Editing a minibinder against a plant Sin3-associated polypeptide

The target was the 18 kDa Sin3-associated polypeptide of green plants: MAEGQRRPGRQMPPPGRGPPPPPPAKPAAPRLEPVDREKTCPLLLRVFTKVGGHHSDEDFAVRGKEPKDEVQIYTWMDATLRELTDLVKEVAPEARRRDAILSFAFVYPDKRGRFVVREVGRTFSYPNGRRPDSGSKALGDLSFQIGDYLDVAILTQ

The starting binder had 64 residues: QRRRRRLSERAAEFIEAMIRWLRRGGPSEEIWRQIEEQIRKNFPPEEQEEIIKLLREFFRRLRR

A model of the two together, with the target as the first chain:
Amino acid sequence: MAEGQRRPGRQMPPPGRGPPPPPPAKPAAPRLEPVDREKTCPLLLRVFTKVGGHHSDEDFAVRGKEPKDEVQIYTWMDATLRELTDLVKEVAPEARRRDAILSFAFVYPDKRGRFVVREVGRTFSYPNGRRPDSGSKALGDLSFQIGDYLDVAILTQ
Amino acid sequence: QRRRRRLSERAAEFIEAMIRWLRRGGPSEEIWRQIEEQIRKNFPPEEQEEIIKLLREFFRRLRR
Repeated sequence: MAEGQRRPGRQMPPPGRGPPPPPPAKPAAPRLEPVDREKTCPLLLRVFTKVGGHHSDEDFAVRGKEPKDEVQIYTWMDATLRELTDLVKEVAPEARRRDAILSFAFVYPDKRGRFVVREVGRTFSYPNGRRPDSGSKALGDLSFQIGDYLDVAILTQ
Repeated sequence: QRRRRRLSERAAEFIEAMIRWLRRGGPSEEIWRQIEEQIRKNFPPEEQEEIIKLLREFFRRLRR
């Protein structure tokens, strides 16, 4: 648990007769505990990249026929989208453009067993600190599950 | 030649990565469960048994 949490610990009293005031800072959302990377087996993350947009659900519809230009990354559940952005930039030159935006999607079977591509966050390739992005979100914060693929759309907007 | 079971490059890379990691501390039963879950989730059924066999055989030989 990082001490950098900013959520107030104090609860507000019930609202009075008038309209309720805006709620106080709500309890912090559940956070992924940091992983002890020395004691935890890394997970395989299959990463697919595409310039201009995500791969379609159909590109993943048949097991064993996924897009061929995958990259295997070994990481942990506490890896953030910022960390993954840096890894993608090592293997995809288009992601190193100054105006690049990386859209991250998880690829997994839905309840009917069909693979779907679901966007979970975006990062700027070159964050400047004034534009928020999803870079601080960890795989575990985004509900990643072992066996999910990562599809990364490399956008220039 | 042709009848020999052959692993994909992806499976071979996974095996090498797991061996490298396993040499650092050797597996507990919990660690083996995590590795087997990854194999089931990330590889087609025709490769899963072979990957498991190779990893368990490697580790058995190290323990001797």

The site combined target strand residues, including L43, L44, R46, Q72 and Y74, with loop residues, including R37 to P42, I146 and G147. The binder's first helix lay against target T40 to P42, L44, R46, Q72 and Y74, while its second covered C41 to L44 and reached I146 and G147. All structures and binding effects here were computed, and none was measured.

Design 1. F14->D + M18->Q was computed to be strongly unfavorable against the starting binder, which remained the running best. In helix 1, binder F14 had packed on target L44 and Y74, and binder M18 on target C41 and Y74. The variant had no reliable pose, plausibly because polar groups were poor partners for this nonpolar patch.

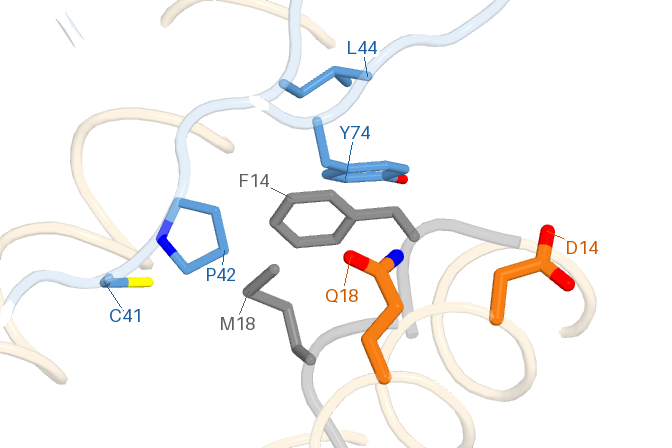
F14->D + M18->Q overlaid on the earlier pose near target C41, L44 and Y74, with old side chains gray, new ones orange and target residues blue. Throughout, dashed lines are the polar contacts of just the one model drawn; the text counts only contacts that most of the models share.

Design 2. N42->M reduced predicted binding. Binder N42, in helix 2, had rested against target L44. Methionine might seem a natural partner for leucine, but the complex became uncertain, and the contacts did not reveal why.

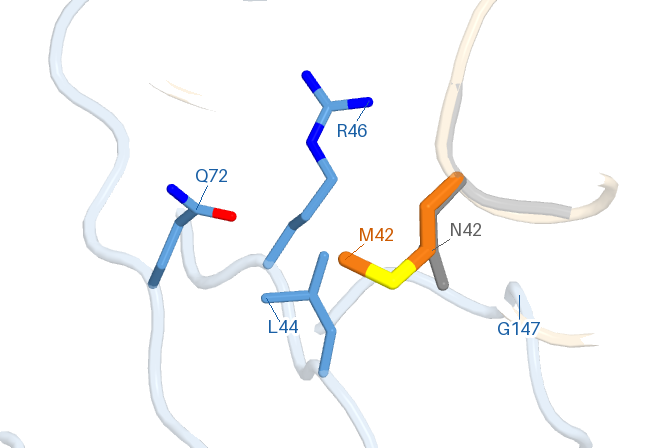
N42->M overlaid on the earlier pose near target L44 and R46.

Design 3. With F14->L + Q38->K, predicted affinity decreased sharply. Binder Q38, in helix 2, had hydrogen-bonded to the backbone of target P42 and L44 while touching L43 and I146. Lysine cannot reproduce an amide's paired donor and acceptor, and leucine lacks the ring that met target Y74. Either loss could explain why no dependable pose emerged.

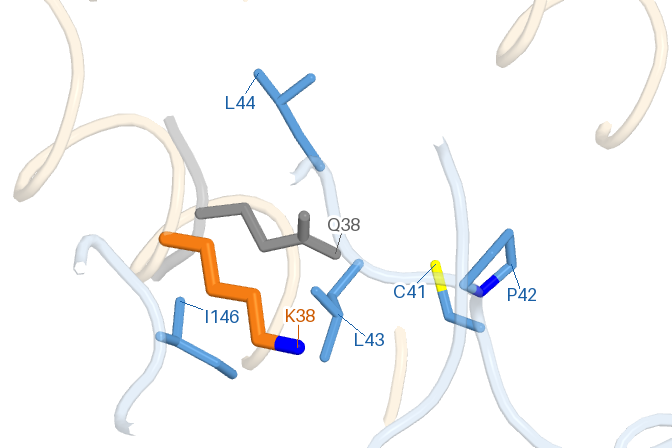
Q38->K overlaid on the earlier pose near target P42, L43, L44 and I146.

Design 4. The predicted effect of E13->L + F14->V was strongly negative. Binder E13, in helix 1, had hydrogen-bonded to target Q72, which leucine's side chain cannot do. Valine may also have been too short to span target L44 and Y74. The binder could not be placed with confidence.

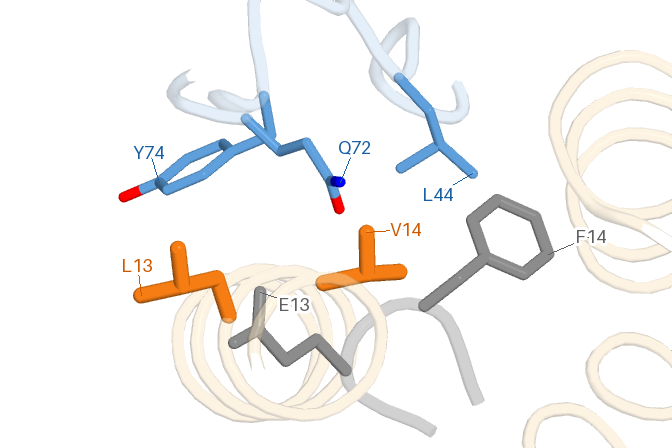
E13->L + F14->V beside target L44, Q72 and Y74.

Design 5. Predicted binding was reduced by W21->I. Binder W21, in helix 1, had covered target T40, C41 and P42. The variant's placement was unresolved, suggesting that a branched side chain could not replace a flat ring on this loop.

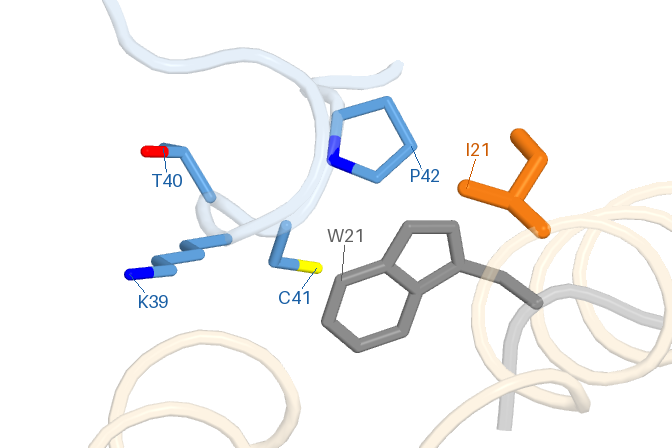
W21->I beside target T40, C41 and P42.

Design 6. R10->M + E13->G was computed to be favorable and became the running best. Binder R10, in helix 1, had pressed against target R46 and Q72, bringing positive charges together. Methionine kept those contacts and added target L44, while G13 gave up the bond to target Q72 and only grazed Y74. Relief of repulsion was a plausible cause, though neither edit was tested alone.

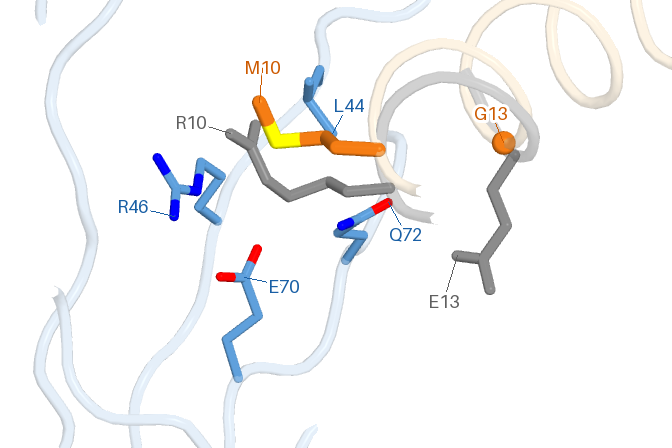
R10->M + E13->G beside target L44, R46 and Q72.

Design 7. Predicted affinity fell steeply with A17->E + M18->R. Both binder residues had lain against target Y74 from helix 1. No credible pose remained, perhaps because burying charged groups against that ring was costly.

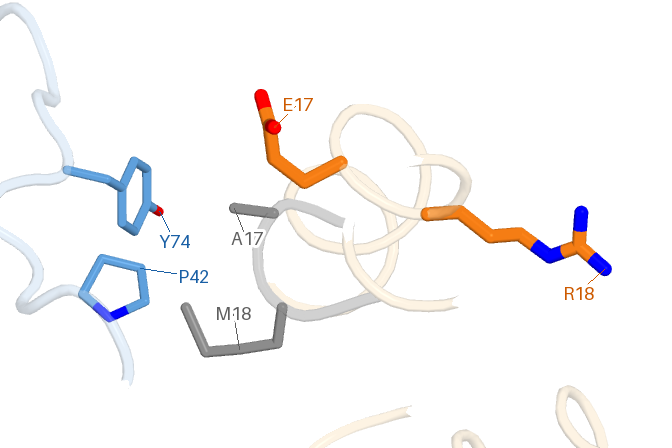
A17->E + M18->R overlaid on the earlier pose near target P42 and Y74.

Design 8. I31->Y + F43->V had a large negative predicted effect. Binder I31, in helix 2, had touched target K39, and binder F43, in the following loop, had packed on target L44. Crowding by tyrosine or lost coverage with valine might explain the uncertain pose.

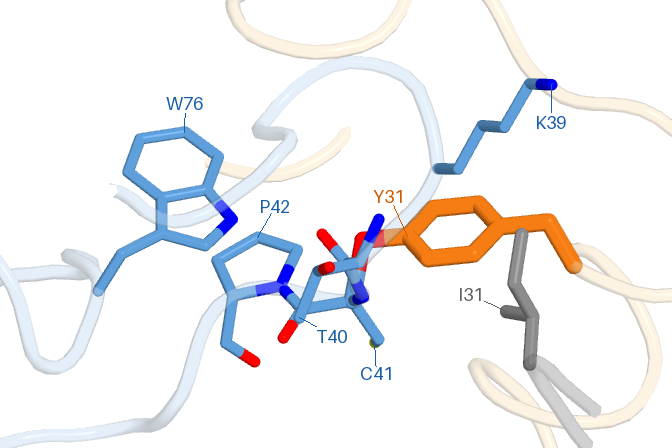
I31->Y beside target K39, T40 and C41.

Design 9. M18->F alone greatly reduced predicted binding. Binder M18 had packed on target Y74, but the phenylalanine variant found no convincing placement. Being hydrophobic was apparently not enough, and methionine's slender, flexible shape probably mattered.

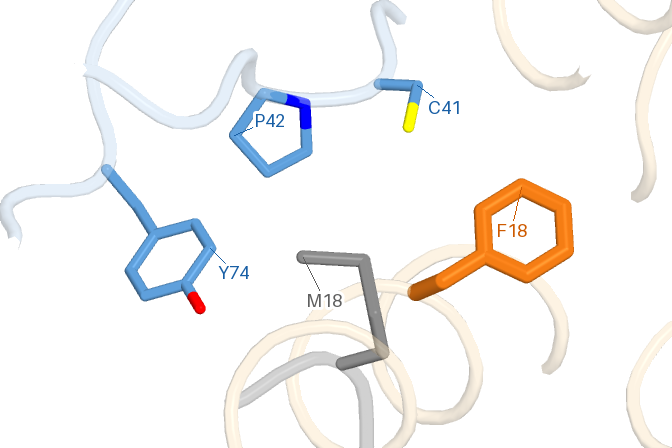
M18->F beside target C41, P42 and Y74.

Design 10. Q38->K + F43->Y was computed to be highly unfavorable. Lysine again replaced the binder amide that bonded to the backbone of target P42 and L44, while tyrosine added a hydroxyl to the ring that had met target L44. The pose was unreliable, and the two effects could not be separated.

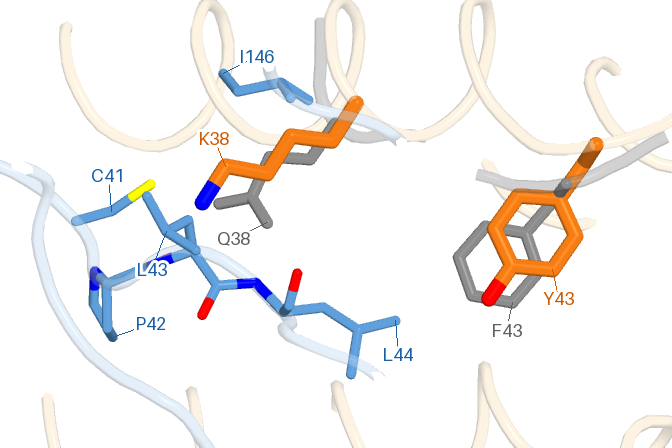
Q38->K + F43->Y overlaid on the earlier pose near target P42, L43 and L44.

Design 11. For F14->L + F43->L, predicted affinity decreased greatly. Both binder rings had packed on target L44. Leucines preserved the nonpolar character but gave no dependable pose, hinting that ring size or shape mattered at one or both positions.

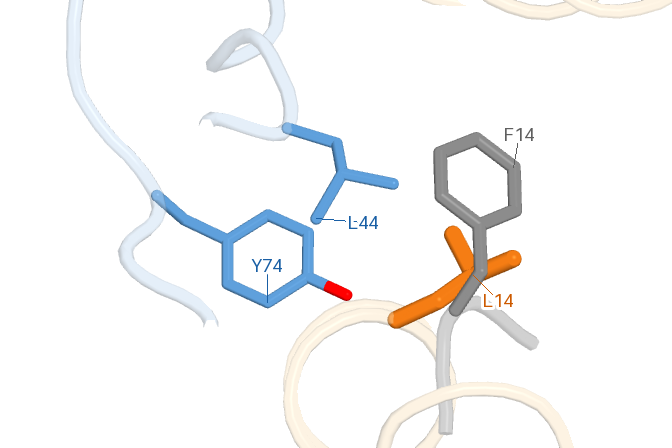
F14->L overlaid on the earlier pose near target L44 and Y74.

Design 12. Q38->W + K41->L left predicted binding much reduced. Binder Q38 and K41, both in helix 2, had touched target I146. Greasier side chains might have suited that isoleucine, but tryptophan was unlikely to preserve glutamine's bonds to the target backbone. The binding arrangement became uncertain.

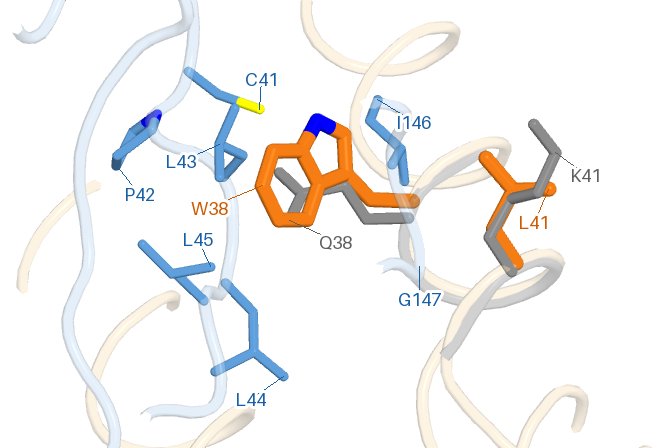
Q38->W + K41->L overlaid on the earlier pose near target P42, L44 and I146.

Design 13. The predicted effect of Q34->L + F43->L was large and negative. Binder Q34, in helix 2, had touched target T40 and hydrogen-bonded to the backbone of target C41. Losing that amide, or the ring beside target L44, may explain why the complex was poorly defined.

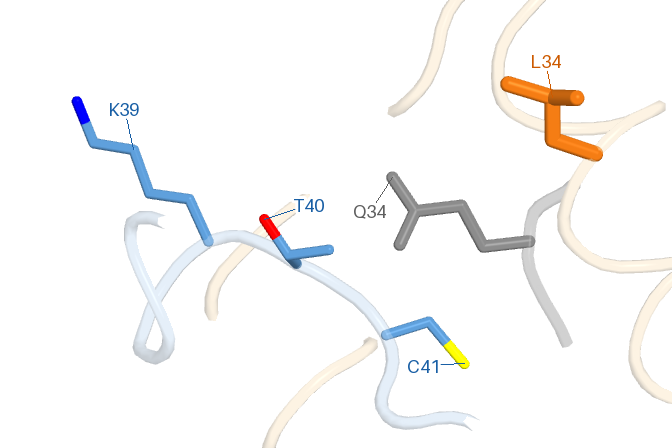
Q34->L beside target K39, T40 and C41.

Design 14. F14->W + I31->L was computed to be very unfavorable. Binder F14 had met target L44, and binder I31 target K39. Both replacements kept the general chemistry, yet no trustworthy pose resulted. The larger ring may have fitted poorly, although the altered branching at binder position 31 could also have contributed.

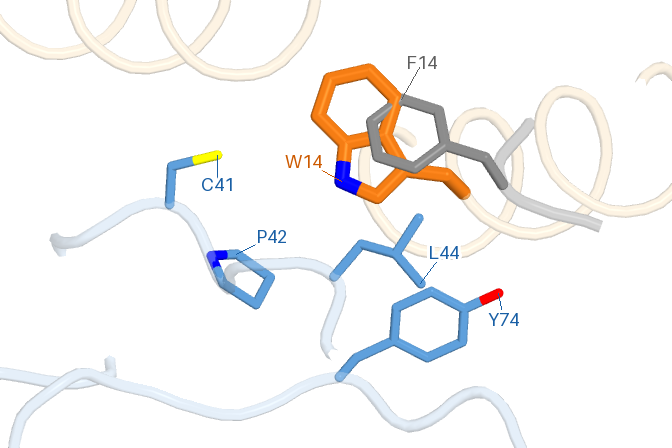
F14->W beside target L44 and Y74.

Design 15. Predicted affinity dropped markedly with G13->Y + Q38->M. Binder G13 had only brushed target Y74, so tyrosine added considerable bulk there. Methionine roughly matched glutamine's length but lacked the amide that bonded to the target backbone. Either edit might have caused the unresolved pose.

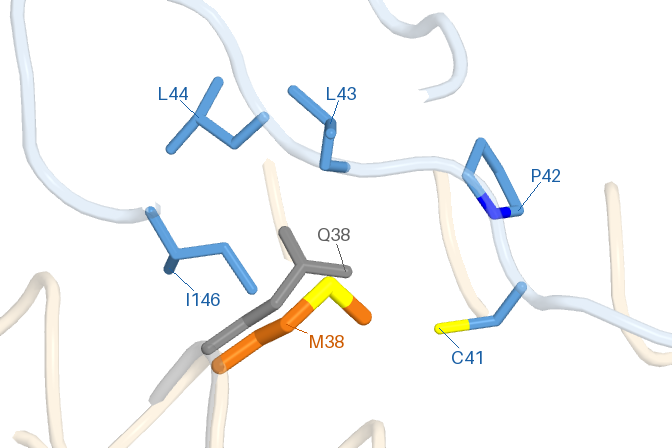
Q38->M overlaid on the earlier pose near target P42, L43 and L44.

Design 16. W21->F + K41->A greatly improved predicted binding and became the running best. In the preceding running best, binder W21 had packed only on target P42, whereas F21 lay along K39, T40, C41 and P42. Binder A41 kept the contact with target I146 while shedding lysine's length and charge. The smaller ring may have seated better on the loop, but the gain belonged to the pair.

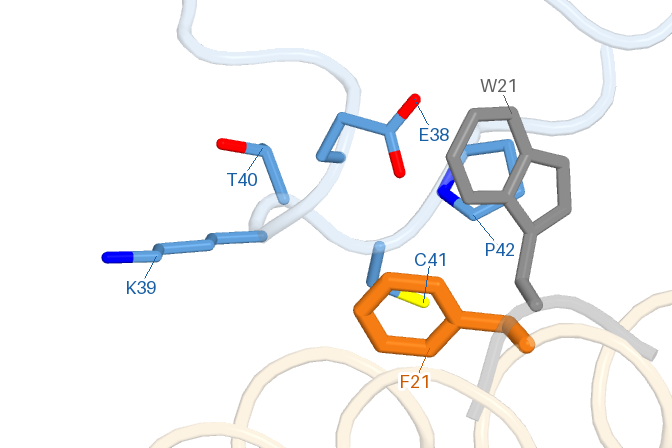
W21->F beside target K39 to P42, with the old binder overlaid on the new pose.

Design 17. N42->M, now made in this later binder, was computed to be strongly unfavorable. Binder M42 touched target L44 as asparagine had, but neighboring binder F43 lost its contact with that leucine. Methionine may have displaced the ring, which could also account for the result of design 2.

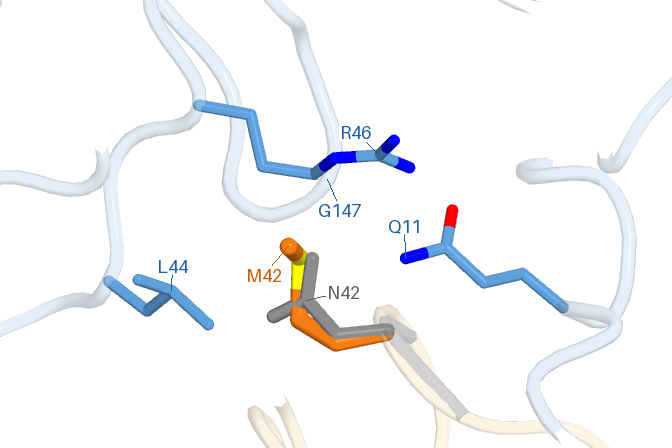
N42->M beside target L44 and R46, with the old binder overlaid on the new pose.

Design 18. G25->A increased predicted affinity and was carried forward as the running best. Binder G25, in helix 1, had made no consistent target contact, and alanine only skimmed target E38. Elsewhere, binder F14 regained its packing on target Y74. Alanine favors helices more than glycine does, so the benefit may have come from a steadier helix.

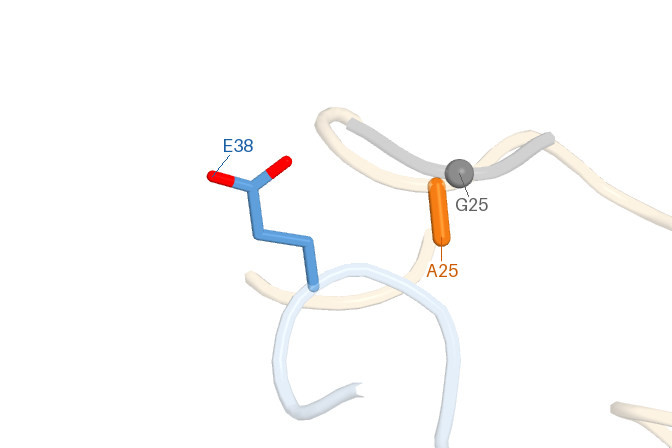
G25->A beside target E38.

Design 19. I15->V + A17->V left predicted binding essentially unchanged, and the running best was retained. Binder position 15, in helix 1, had no lasting target contact with either residue. Binder V17 packed on target Y74 as alanine had, while binder F14 lost touch with target L44. The extra bulk at position 17 seemed tolerable, at least in this pair.

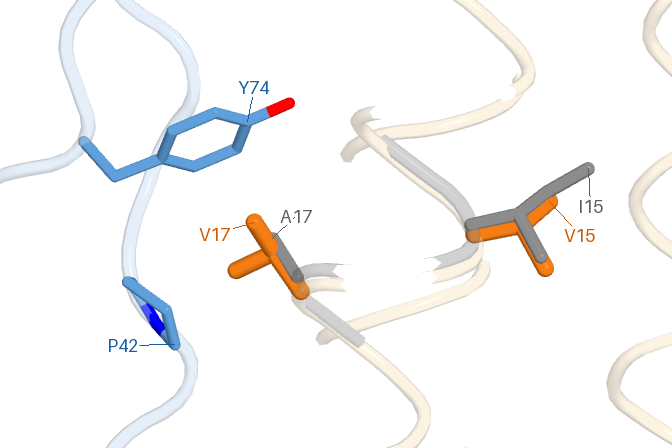
I15->V + A17->V shown with target P42 and Y74.

The overall best was design 18, which carried R10->M + E13->G + W21->F + G25->A + K41->A. It had a confidently modelled interface and much better predicted binding than the start.

Its sequence was: QRRRRRLSEMAAGFIEAMIRFLRRAGPSEEIWRQIEEQIRANFPPEEQEEIIKLLREFFRRLRR

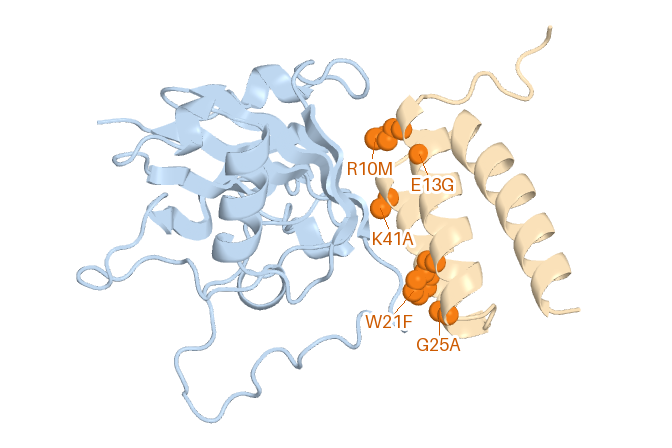
The final complex, with the target pale blue, the binder pale orange and the side chains that differ from the start as orange spheres.

The predictions favored a closely fitted nonpolar surface over target L44, Y74 and the K39 to P42 loop. On the binder, that meant phenylalanines at 14 and 43 against the leucine, a small residue at 17 and flexible M18 against the tyrosine, and aromatic F21 on the loop. Beside target R46 they favored neutral M10, accompanied by G13, and they preferred alanine at binder positions 25 and 41.

They also favored keeping binder Q34 and Q38, whose amides bonded to the target backbone at C41, P42 and L44, along with compact N42. Positions 14, 34, 38 and 43 were only edited in pairs, so their individual importance remained an inference. The predictions argued against charged or polar groups on the nonpolar patch, and probably against positive charge beside target R46. Single edits showed most directly what they disfavored in the binder: phenylalanine at 18, isoleucine at 21 and methionine at 42.